Nanobody design against UPF0301 protein F4039_03150

A glutamine on one of the target's helices stands out at this site, hydrogen bonding to both the CDR1 backbone and the framework of the starting nanobody (VHH). The target is UPF0301 protein F4039_03150 from a Gammaproteobacteria bacterium. Every structure and binding outcome here comes from computation, not experiment.

Target sequence: MLTELNLINQFLVALPVQVNTYFEDTVTFLVHHGDEGSMGFVINRPTPVRIDDVLIQAELTPNTESDAVILEGGPVSRTSPTIIHTDDFNTEGTFEIANDLSCTSELRDGDIMHFLRALAEGKGPTHYLFFLGYAGWAPQQLEDELETNSWITCPADLQILFNEPYESRFQQIVSDIGIDFDRMGPTSGSA

Starting binder: QVQLVESGGGLVQPGGSLRLSCAASGFLFLLSPMIWVRQAPGKGPEWIAYIHLDSPTFRDDSTKGRFTISRDNAKNTLYLQMTSLKPEDTALYYCARLSRNSDELDYRGPGTQVTVSS

Structure prediction before any mutation:
């Protein structure tokens, strides 16, 4: 039974069977895994919306040293904001993912304004990702998908999570775990 | 405190073009999904298109090739560019904001009238 695996704080790397699905070429970070199902966020789908633009629109001082953007976290509830962040920020709805890593979900407009004011005042989390939408799995669904080679898992790496450029995260993780997709299916005559 | 104010409507000939604008204030516009809705005389409201971040979605093909929805987040403004207008496009056009985590509109503007007539 794969139901005893602890997949919290893992990266899911989409395998080639995901071609032509929503998850093609994605890396998903899991924040919940249990009997009720699983929840995660795609970390390599940036949007053109900069957090500084949100601060400016809120009439707050932007943090010009940050290039943070809003990320498309998944196909479920695509307008619902969630923040994954260091534990130097906390509010109602925050839960711990791992040591020094927390998730704050189901943010209402007032909660978003609280976070933005904290950023503007230098009291926000040291590191954060801001998502709209999430990825969800029904009970047993993720375990079944792992058994059918839809994903490869690896432990999350905070350097990749917070510092790696969005566009290179997939390939960096694939390289780190030693998978070479280019070698998995050479065409006839390539040798 | 949320305000949506449309402009750019008017009388136009069949085959003509109009650009509608919706000026927004009092909320985080760039985080909000925005929608254009029209209501023709004697009909119920009909959504046309919405835009979430930079991704438009149209209700059907009848307007998809003639209308373009866009937004300028720096100006807090939503646009509907309409081309190849037909008499059937005559309606009150208004913009609205979609509620988070539902498909319901929580705020709308008063609308701008578009009349397509010879």

Numbering is sequential along each chain, not by an antibody scheme. The glutamine is target Q57. The site also includes a hydrophobic patch around V49 and V54 and a polar loop from S77 to S80.

Step 1 is F29L/L30N/D54E. Binder F29 and L30 make backbone hydrogen bonds to target Q57, L30 rests against V49, D53, V54 and Q57, and binder D54 grazes P48. Edited this way, the binder is predicted to bind far less strongly, so the starting design stays. No reliable pose emerges, though polar asparagine seems a poor partner for the valines.

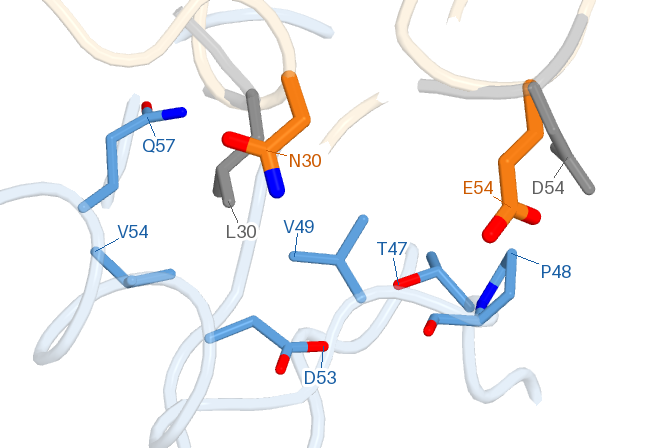
L30N/D54E laid onto the earlier pose near target P48, V49, V54 and Q57, with old side chains gray, new ones orange and target residues blue. Throughout, dashed lines are the polar contacts of just the one model drawn; the text goes by what most predictions agree on, which may be fewer bonds.

Step 2 is L30I alone, at the leucine lying against target V49, D53, V54 and Q57. What it does, basically, is boost predicted binding, and it is carried forward. I30 keeps the same contacts, while binder L53 gains target V49 and binder R100 gains T79. Isoleucine probably preserves the hydrophobic fit while letting the other loops settle closer.

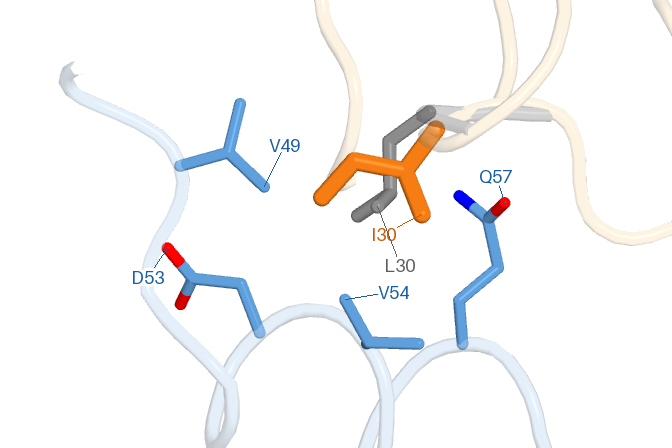
L30I with target V49, D53, V54 and Q57.

Step 3 is L53G/F58Y/R100S. Binder L53 touches target T47, V49 and L132, F58 has no stable contact, and R100 meets T79 and forms a salt bridge with D109. Introducing these mutations is expected to lower binding sharply, and they are dropped. The complex has no dependable pose, perhaps because a hydrophobic contact and a charge pair go together.

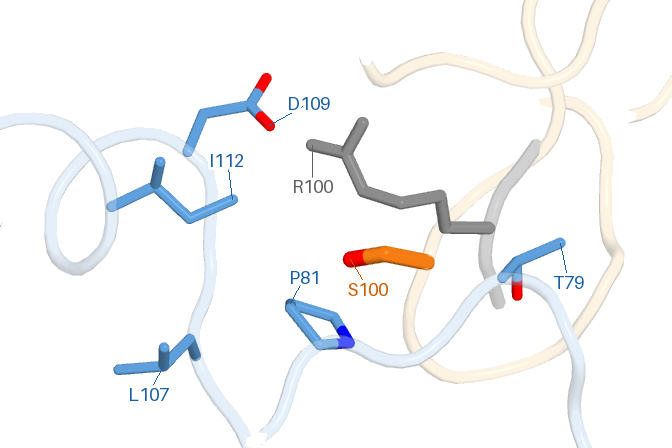
R100S with target T79, P81 and D109.

Step 4 is P33I/L53S/R100Y. Binder P33 sits against target T79, L53 covers T47, V49 and L132, and R100 pairs with D109. With these mutations the binder is predicted to bind less strongly, so they are not kept. I33 reaches R78 as well as T79, but S53 only brushes the target, and Y100 holds T79 without the salt bridge. The losses probably outweigh the gain.

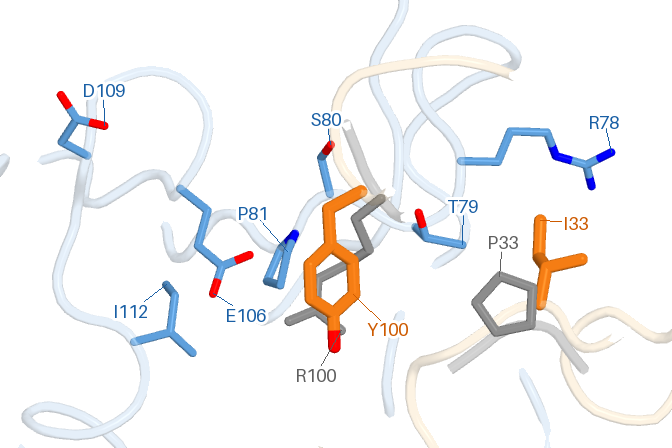
P33I/R100Y with target R78, T79 and D109.

Step 5 is F29H/I30Y/H52I. Binder F29 and I30 hold target Q57 through their backbones, I30 lies on the valines, and H52 touches T79 and hydrogen bonds to the R78 backbone. The modelled effect is much weaker binding, and the set is discarded. No pose can be trusted. Tyrosine may be too bulky at 30, and isoleucine cannot make histidine's side-chain hydrogen bond.

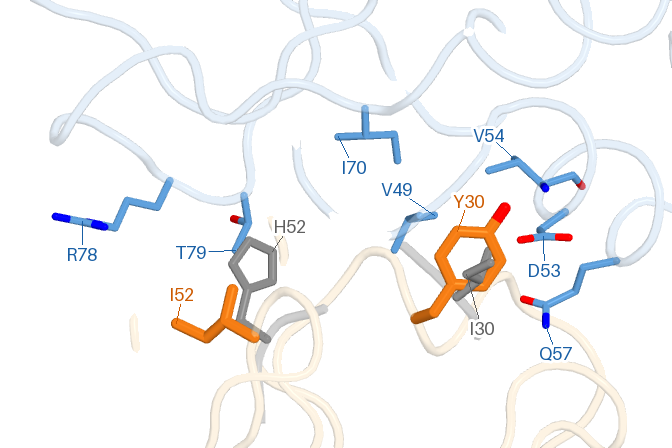
I30Y/H52I laid onto the earlier pose near target V54, Q57, R78 and T79.

Step 6 is L28M/F29Y/R100Y. Binder L28 contacts target A58 and M113, F29 bonds to Q57, and R100 pairs with D109. Introducing the set greatly lowers predicted binding, so it is dropped. Y29 keeps the backbone bond, but M28 trades M113 for Q57, Y100 lacks the salt bridge, and binder L31 and D54 lose I112 and P48, respectively. The cost may be spread over these losses.

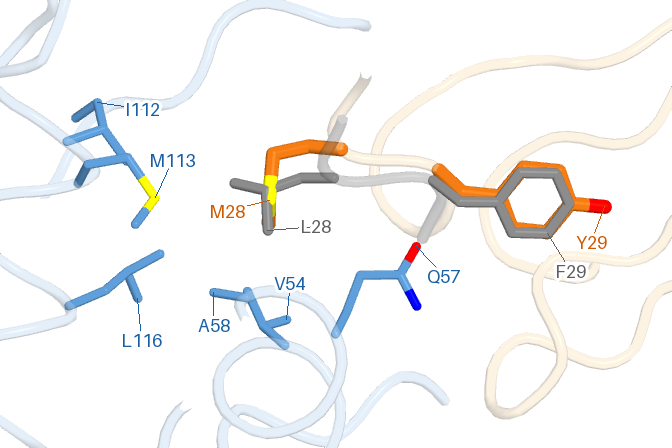
L28M/F29Y with target Q57, A58 and M113.

Step 7 is L31W/H52L/L53W/D54V. Binder L31 touches target V54 and I112, H52 bonds to R78, L53 covers T47, V49 and L132, and D54 meets P48. So edited, the binder is expected to bind far less strongly, and the best design so far stands. There is no convincing pose, and the tryptophans may simply overfill spaces that suit leucine.

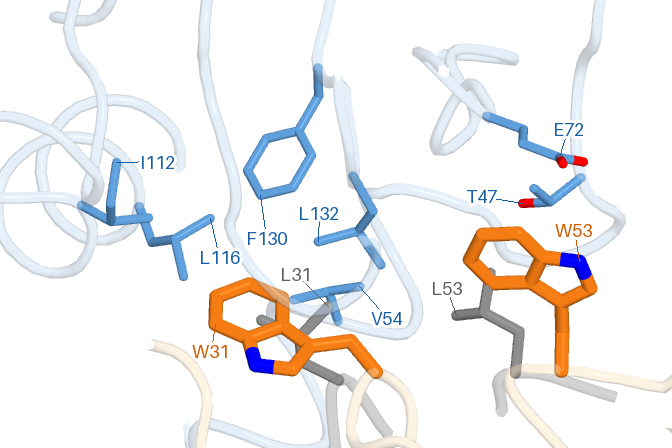
L31W/L53W with target T47, V54, I112 and L132.

Step 8 is L53G/P56T/R100Y. Binder L53 lies on target T47, V49 and L132, P56 has no lasting contact, and R100 engages T79 and D109. What this does is reduce predicted binding steeply, and it is set aside. As in step 3, the pose is uncertain, possibly because both L53 and R100 are gone with nothing to compensate.

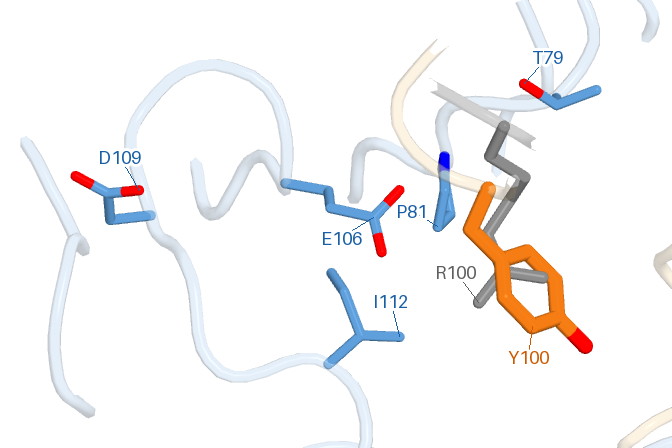
R100Y with target T79, E106 and D109.

Step 9 is R100S alone, replacing the arginine that touches target T79 and pairs with D109. Introducing it lowers computed binding, so it is not kept. S100 makes backbone hydrogen bonds to T79 and S80, but these apparently do not repay the lost salt bridge and the lost contact between binder D54 and target P48.

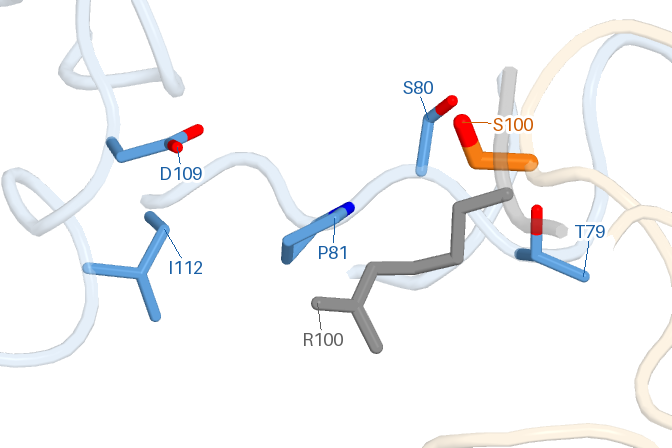
R100S with target T79, S80 and D109.

Step 10 is P33L/R100S/S102G. Binder P33 and R100 both touch target T79, R100 pairs with D109, and S102 has no regular partner. With these mutations the binder is predicted to bind more strongly, and it becomes the best design so far. L33 keeps T79, S100 lies against S77 and bonds backbone to backbone with R78, and binder N101 bonds to the S77 backbone. Binder L31 exchanges I112 for L132, while L28 loses M113 and H52 loses T79. Since R100S alone scored poorly, its companions matter. Glycine's flexibility may help CDR3 follow the target loop, but P33L could also contribute.

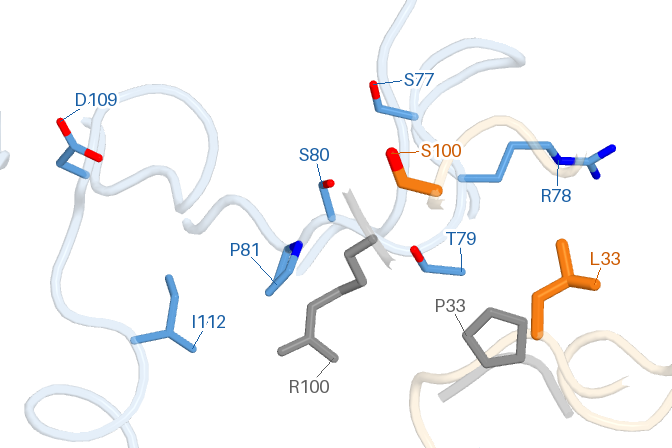
P33L/R100S with target S77, R78, T79 and D109.

Step 11 is L53G/P56S/F58Y/N101D. Binder L53 now touches target T47 and V49, P56 and F58 have no stable contacts, and N101 bonds to the S77 backbone. The net effect is to boost predicted binding, and the whole set is carried forward. D101 keeps that bond and also bonds to the S77 side chain, whose hydroxyl suits a carboxylate. G53 only grazes V49, and binder D54 settles on T47, near the like charge of target E72. A firmer CDR3 grip may be why L53 can now be spared.

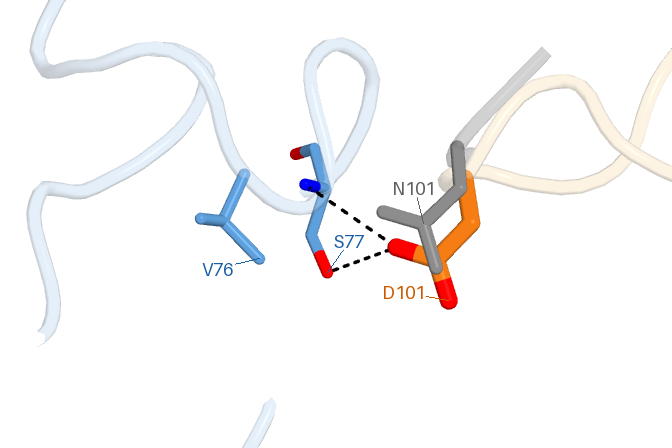
N101D with target V76 and S77.

Step 12 is L28Q/L33F/S100T. Binder L28 rests on target Q57 and A58, L33 skims T79, and S100 holds S77 and R78. Introducing these mutations is predicted to lower binding severely, and they are dropped. With no reliable pose, the cause is unclear: glutamine may spoil a hydrophobic contact, or the larger residues may crowd the target loop.

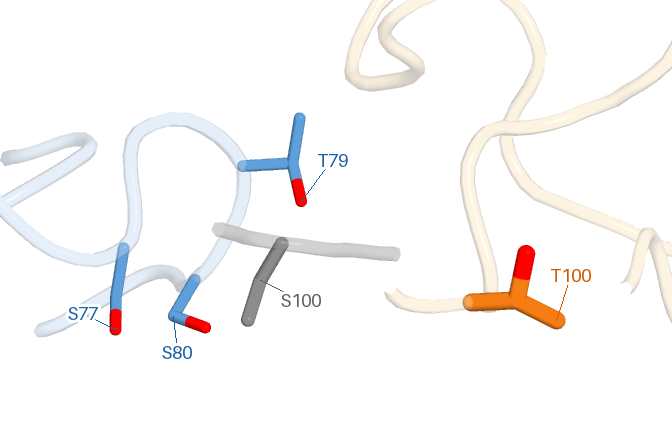
S100T laid onto the earlier pose near target S77, T79 and S80.

Step 13 is S32N/G53S/S99L. Binder S32 and S99 lightly touch target T79, as G53 does V49. Edited this way, the binder is expected to bind far less strongly, so nothing is kept. N32 and S53 remain marginal, L99 finds no stable contact, and binder S100 loses its backbone bond to R78. Leucine next door may distort CDR3, though it is not tested alone.

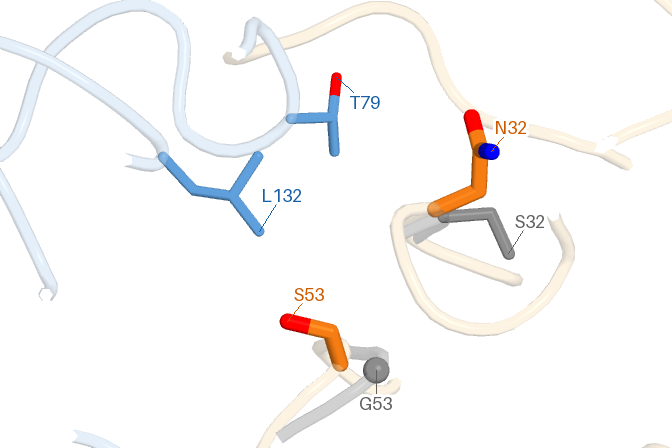
S32N/G53S with target T79 and L132.

Step 14 is S55G/T57I/S99D. Binder S55 and T57 have no lasting contacts, and S99 brushes target T79. What the set does is boost modelled binding, giving a new best design so far. The new residues touch the target no more than the old ones, although binder H52 regains its packing against R78. Their own contacts do not explain the gain, which may come from loop shape.

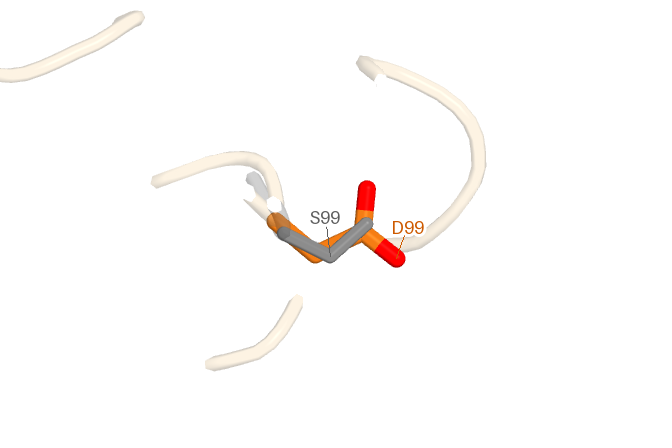
S99D, with no target residue close enough to be drawn.

Step 15 is L33I/D54E/S56T. Binder L33 skims target T79, D54 lies on T47 near E72, and S56 grazes R78. Introducing these mutations lowers predicted binding, and they are not kept. I33 packs against T79, E54 meets T47 and P48, and T56 has no stable contact. Binder H52 loses its hydrogen bond to the R78 backbone, which may matter more than the added packing.

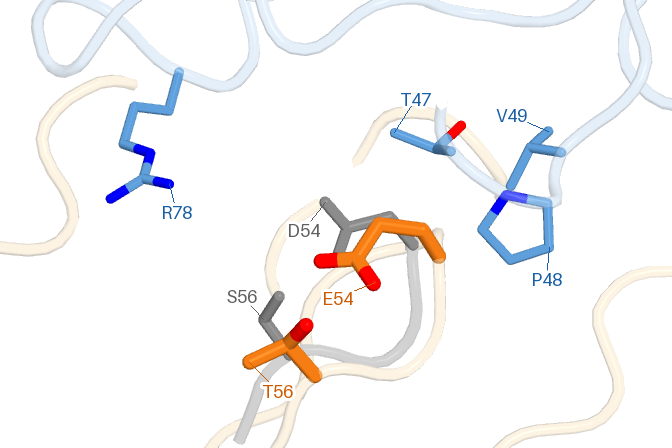
D54E/S56T with target T47, P48, V49 and R78.

The best design overall comes from step 14 and is predicted to bind far more strongly than the start. It carries L30I/P33L/L53G/S55G/P56S/T57I/F58Y/S99D/R100S/N101D/S102G.

Final binder: QVQLVESGGGLVQPGGSLRLSCAASGFLFILSLMIWVRQAPGKGPEWIAYIHGDGSIYRDDSTKGRFTISRDNAKNTLYLQMTSLKPEDTALYYCARLDSDGDELDYRGPGTQVTVSS

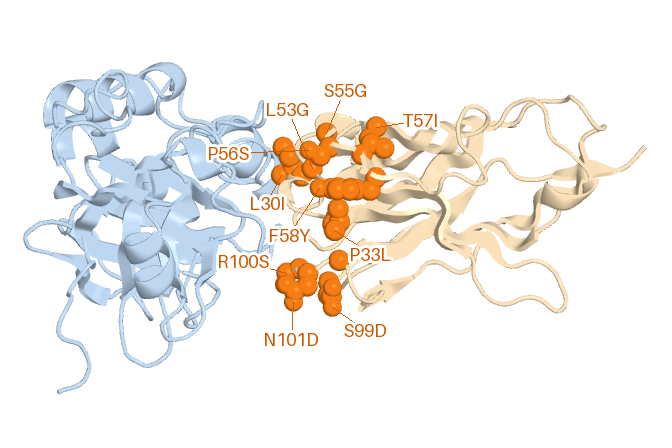
The final complex, with the target pale blue, the binder pale orange and side chains that differ from the start as orange spheres.

The predictions favor a binder that holds both the Q57 helix and the polar loop. On the helix side, they favor medium-sized aliphatic residues in CDR1: L28 against target Q57 and A58, I30 against V49 and V54, and L31 against V54 and L132. Target Q57 hydrogen bonds to the backbones of binder F29, I30 and N73 and to the side chain of N76. At the loop, they favor hydrogen-bonding residues, with binder H52 and Y58 bonding to target R78, a small S100 pairing with the R78 backbone, and D101 holding S77.

Sets that put polar or aromatic residues at binder 28, 30 or 31, replace H52, or add hydrophobic bulk at 99 or 100 all lower predicted binding, though none isolates a single cause. Binder L53 and R100 appear worth keeping unless CDR3 makes its alternative contacts with target S77 and R78.